Scientist: The target is the sHSP domain of small heat shock protein OV25-1 from Onchocerca volvulus: LNECNIGNTLGEVINEKDKFAVRADVSHFHPKELSVSVRDRELVIEGHHKERADSAGHGSIERHFIRKYVLPEEVQPDTIESHLSDKGVLTICANKTAVGTTASRNIPIRAS

The starting design is a 63-residue minibinder: PSAEEEAREAIRRIEEEGLSEKETLALFRRILKKYPNSKRAFELAIQFFQRNNSAYELIRYKQ

Folding the sequences together gives this model.
Amino acid sequence: LNECNIGNTLGEVINEKDKFAVRADVSHFHPKELSVSVRDRELVIEGHHKERADSAGHGSIERHFIRKYVLPEEVQPDTIESHLSDKGVLTICANKTAVGTTASRNIPIRAS
Amino acid sequence: PSAEEEAREAIRRIEEEGLSEKETLALFRRILKKYPNSKRAFELAIQFFQRNNSAYELIRYKQ
Repeated sequence: LNECNIGNTLGEVINEKDKFAVRADVSHFHPKELSVSVRDRELVIEGHHKERADSAGHGSIERHFIRKYVLPEEVQPDTIESHLSDKGVLTICANKTAVGTTASRNIPIRAS
Repeated sequence: PSAEEEAREAIRRIEEEGLSEKETLALFRRILKKYPNSKRAFELAIQFFQRNNSAYELIRYKQ
């Protein structure tokens, strides 16, 4: 089993000849609040957590983000995987080979 | 003015003055801090970034 092995710092796009990867700190979000999808050769990472009560009882917090990354043509869309660590680091990785036809596709997030 | 009016004014200013992505985020974040209970202003900011195909992170501290 070859999980994404990214030895680089957070926030970097890894674009090697045989693999592509990105890492994002999403520690503020539960896995069910995150969405990873690919549309028109664009990887979209979205997180939205609804209002949560402040433990001090004074209010609540709502966060929403979108990050987008352009996928190199060599990325094989069917190999895109998503892994969320117990430290809140989301890693998206994919292999590079012959290119298939692109369409919008949801990428399941896997615990690792 | 209402939170919605300020958000729409911010949009006009961004487009007219050509504010940078960082300045744009700061402007919306200031509005959301001023009007923390306005979900409408939050939605307008999100819609603006989505229309412009921009990355963003927005936080609302509802009181």

Where is the site?

Colleague: It comprises target strand residues E46 and S60 through K68, plus loop residues E51 and G59. The starting design has no reliable bound pose. All structures and binding effects here are computed, and would need confirming by experiment.

Scientist: Which way does affinity move with Y56F in the binder's strand?

Colleague: Sharply upward, in the prediction, so it is kept. A defined pose appears, with F56 against target H64, F65 and I66 and a backbone hydrogen bond to I66. Losing the hydroxyl probably suits this largely nonpolar patch.

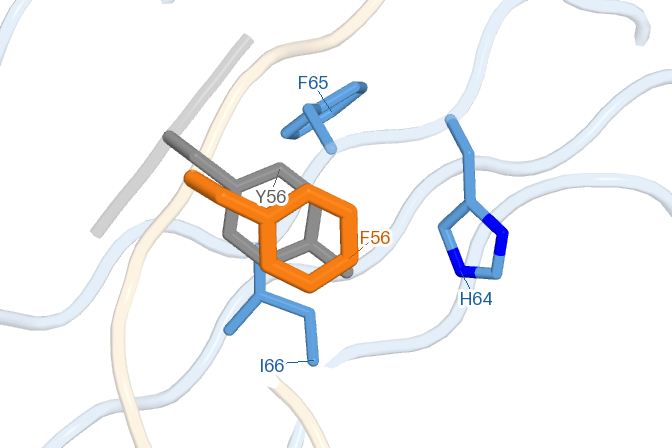
Y56F is shown by target H64, F65 and I66, with the old side chain gray, the new orange and the target blue. Throughout, dashed lines are the polar contacts of just the one model drawn; the text follows the consensus of the predictions, so the two can differ.

Scientist: Would ordering I46V, N53S and F56Y together give me a better binder?

Colleague: No, a far worse one is predicted. Helix position 46 still touches target H64, but loop position 53 loses its hydrogen bond to target K68. Y56 retains the ring's contacts, also reaching target I6 and hydrogen bonding to H64. This trial cannot apportion the blame.

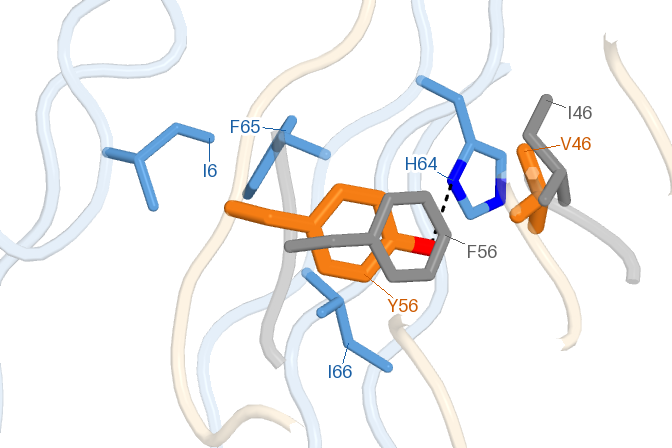
F56Y and I46V appear with target I6, H64, F65 and I66.

Scientist: Do F56G, I59T and K62R, all in the strand, improve recognition?

Colleague: No, modelled recognition worsens greatly. No dependable pose remains, where F56 had covered its patch, I59 had touched target R63 and K62 had paired with target E51. Glycine removes the ring and favors strands poorly, though it isn't tested alone.

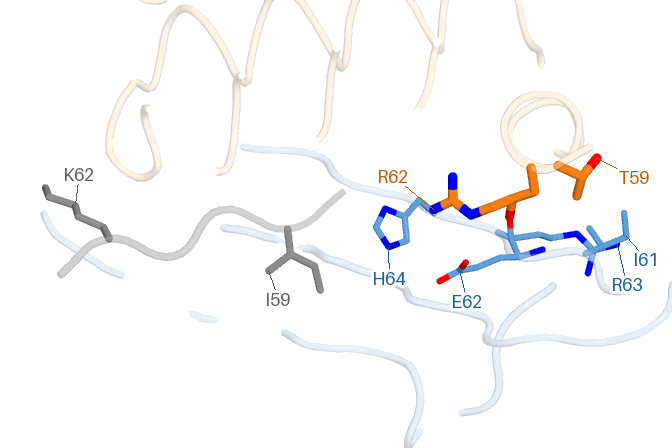
K62R and I59T appear near target I61 through H64, with the old binder laid onto the new pose.

Scientist: Where does L25N take the affinity?

Colleague: Downward, as computed. Neither residue at this second-helix position holds a steady target contact. Elsewhere, some contacts form while binder N53 loses its hydrogen bond to target K68, so the effect may be indirect.

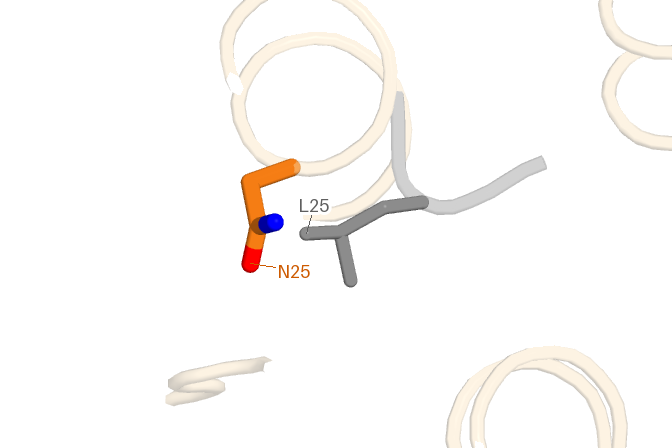
L25N is shown with no target residue close enough to draw.

Scientist: Would E57F give me a better binder than I have now?

Colleague: No, it is expected to be much worse. E57 lies in the strand against target F65. A second ring might seem a natural partner, but the binder can no longer be placed reliably.

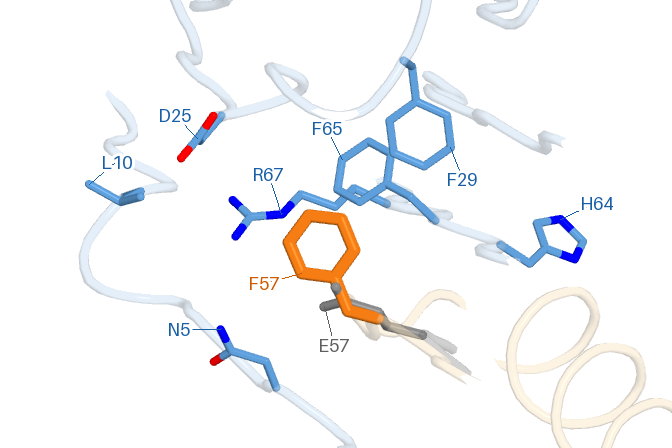
E57F appears among target residues including H64, F65 and R67.

Scientist: Does E57D confer improved recognition?

Colleague: No, predicted recognition falls steeply. Aspartate keeps the contact with target F65 and adds a salt bridge to R67, while binder N53 loses its bond to target K68. The shorter side chain may shift the strand unfavorably.

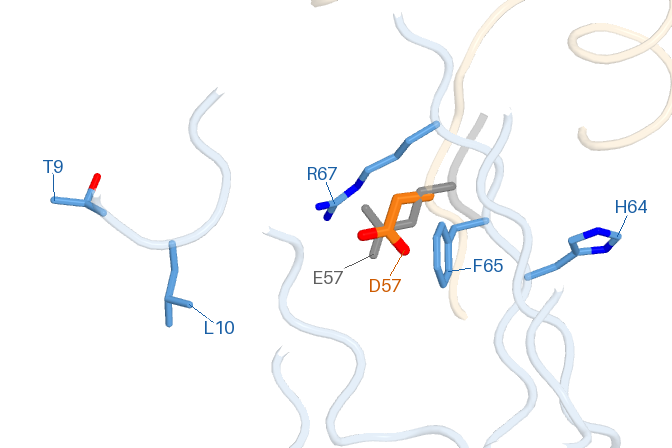
E57D is shown with target T9, L10, H64, F65 and R67.

Scientist: Which direction does affinity move with E57M?

Colleague: Far downward, by prediction. Glutamate's contact with target F65 gives way to an uncertain pose. Together, these three substitutions suggest that position 57 needs both charge and reach.

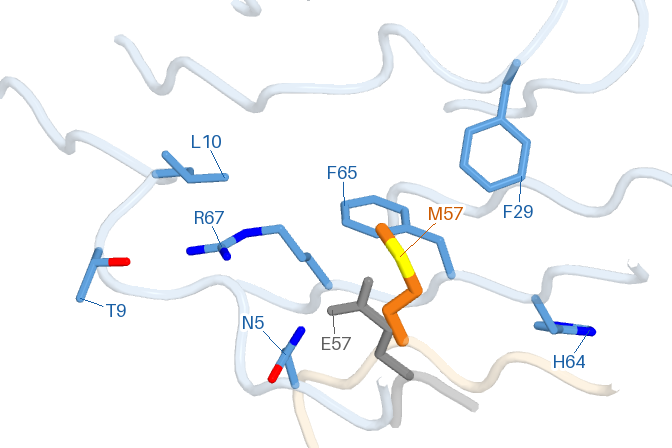
E57M appears among target residues including F29, F65 and R67.

Scientist: Would ordering K62R alone get me a better binder?

Colleague: Yes, a slightly better one is predicted, and it joins F56 in the best design so far. Arginine preserves lysine's salt bridge to target E51 and backbone bond to target S60. It also rests against E51, perhaps helped by its broad, flat tip.

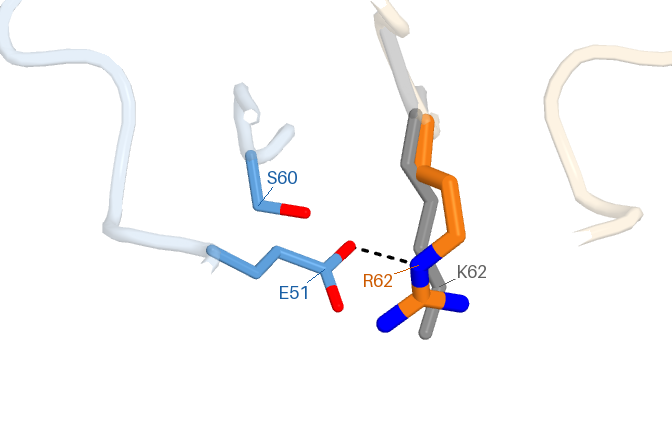
K62R is shown beside target E51 and S60.

Scientist: Does F56Y by itself now improve recognition?

Colleague: No, computed recognition is far poorer. The pose with F56 on target H64, F65 and I66 becomes unreliable. Only a hydroxyl is added, and it may be costly to bury there.

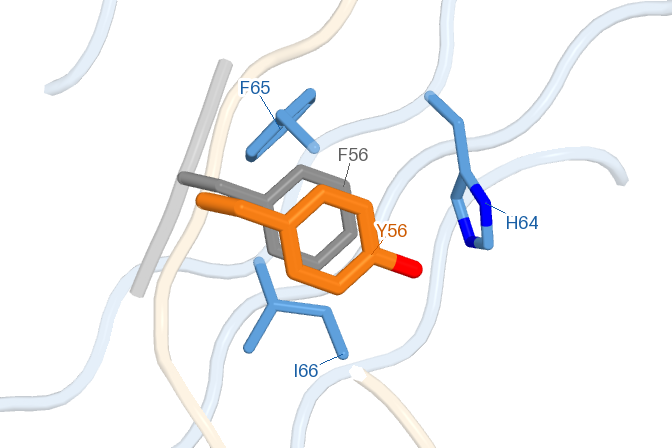
F56Y appears with target H64, F65 and I66.

Scientist: How does affinity move with L25N, Q50K and R60Y together?

Colleague: Upward, in the prediction, and all three are carried forward. In the third helix, Q50 only grazed target E46 and H64, whereas K50 forms a salt bridge with E46. In the strand, Y60 trades arginine's salt bridges to target E51 and E62 for packing against both, keeping the backbone bond to E62. Binder K39 gains a bridge to E51, though binder R62 loses its packing there. N25 still has no lasting contact. Since L25N alone hurt earlier, the other two are likelier contributors, but neither is isolated.

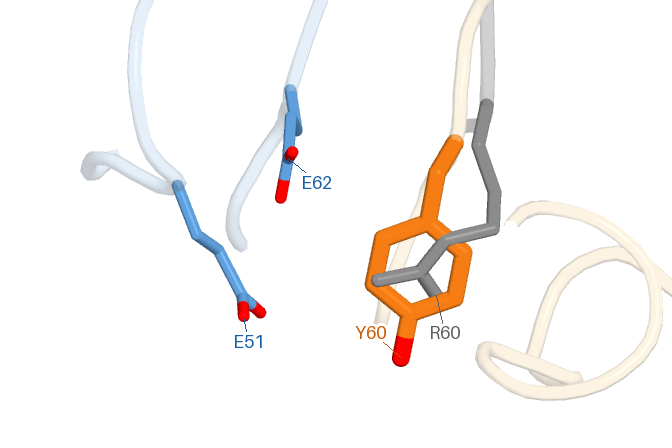
R60Y appears with target E51 and E62, with the old binder laid onto the new pose.

Scientist: Would F56Y give me a better binder on this background?

Colleague: No, a far worse one is expected. Y56 hydrogen bonds to target H64 but leaves target F65. Binder K50 loses its salt bridge and Y60 its packing, suggesting that accommodating the hydroxyl disturbs the wider interface.

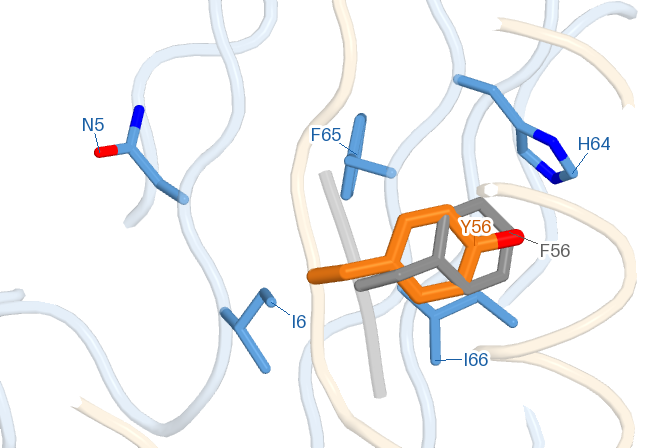
F56Y is shown with target N5, I6, H64, F65 and I66.

Scientist: Does K22E improve recognition of the target?

Colleague: No, predicted recognition is about the same, so K22 stays. Neither side chain at this second-helix position engages the target steadily, which may explain why reversing the charge matters little.

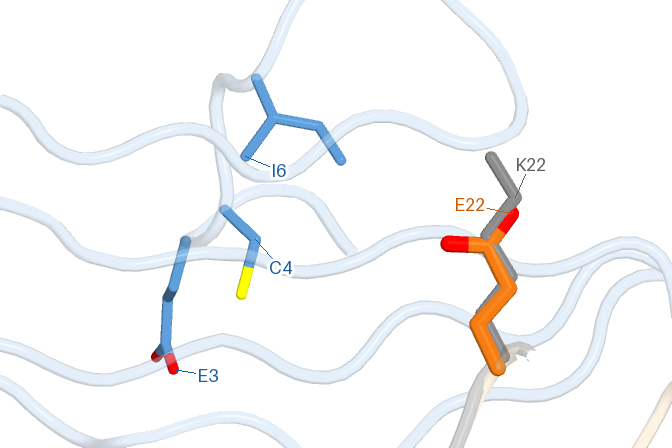
K22E appears near target E3, C4 and I6.

Scientist: Which way does R29E move the affinity?

Colleague: Downward, as modelled. This position, also in the second helix, has no persistent target contact before or after. Hydrogen bonds appear elsewhere, so the contacts don't explain the decline.

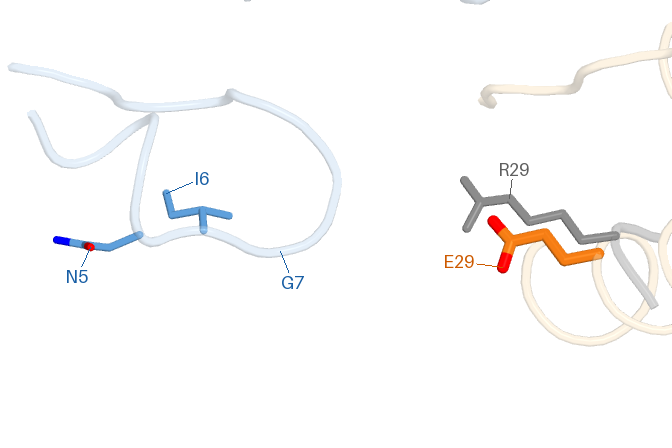
R29E is shown near target N5, I6 and G7.

Scientist: Would ordering A55W, F56Y and E57Q give me a better binder?

Colleague: No, a much worse one is predicted. Loop residue A55 had brushed target I66, R67 and K68, F56 had covered its patch, and E57 had touched target F65 and bridged to R67. Now no trustworthy pose remains. Added bulk, the hydroxyl and the lost charge could each contribute.

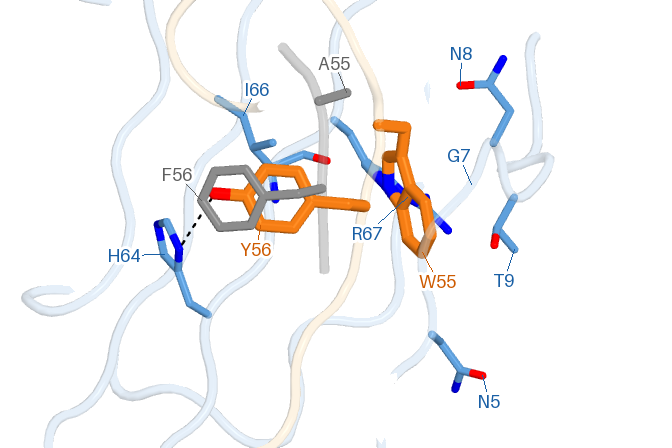
F56Y and A55W appear among target residues including H64, I66 and R67.

Scientist: Does R29H confer improved recognition?

Colleague: No, computed recognition is essentially unaffected, and R29 stays. Histidine touches target C4 where arginine had no steady partner, but the added contact brings no evident gain.

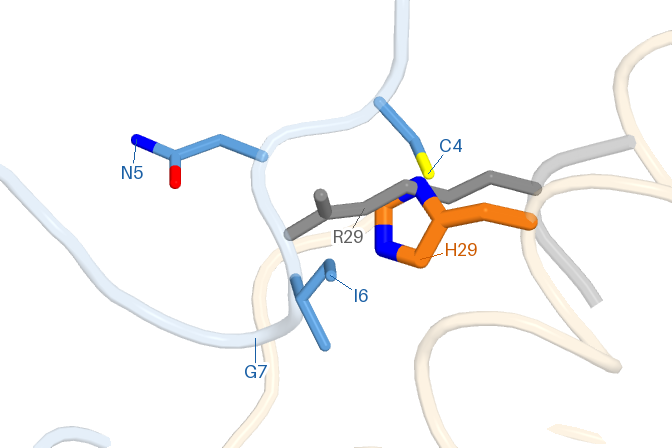
R29H is shown with target C4, N5, I6 and G7.

Scientist: Which design is best overall?

Colleague: The one carrying L25N, Q50K, Y56F, R60Y and K62R, predicted to bind far better than the start, with a confident interface: PSAEEEAREAIRRIEEEGLSEKETNALFRRILKKYPNSKRAFELAIQFFKRNNSAFELIYYRQ

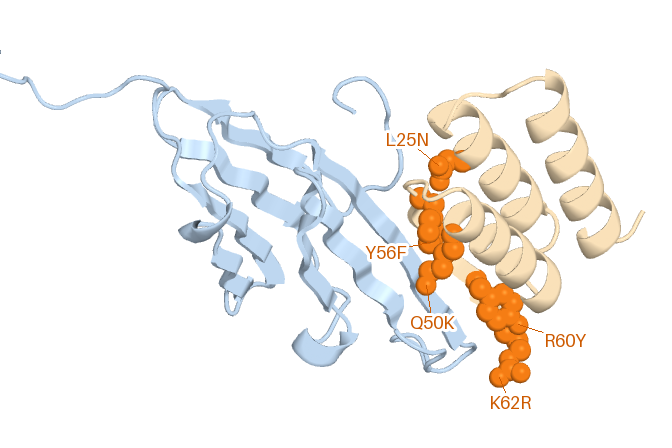
The final complex shows the target in pale blue and the binder in pale orange, with side chains changed from the start as orange spheres.

Scientist: So what does this target want from a binder?

Colleague: The predictions favor a strand that pairs with the target's own, with backbone bonds from binder positions 56, 58, 60 and 62 to target I66, H64, E62 and S60, respectively. They favor phenylalanine at 56 and glutamate at 57 most clearly, and arginine slightly over lysine at 62. Binder I59, Y60 and Y61 supply packing along that strand, with hydrophobic F42 and I46 contributing from the third helix. Positive binder residues K39, K50 and R62 meet the target's glutamates, while binder N53 hydrogen bonds to target K68.

They disfavor tyrosine at 56, shorter or uncharged replacements at 57, and glutamate at 29. A new contact alone is no assurance of better predicted binding, especially when established ones are lost.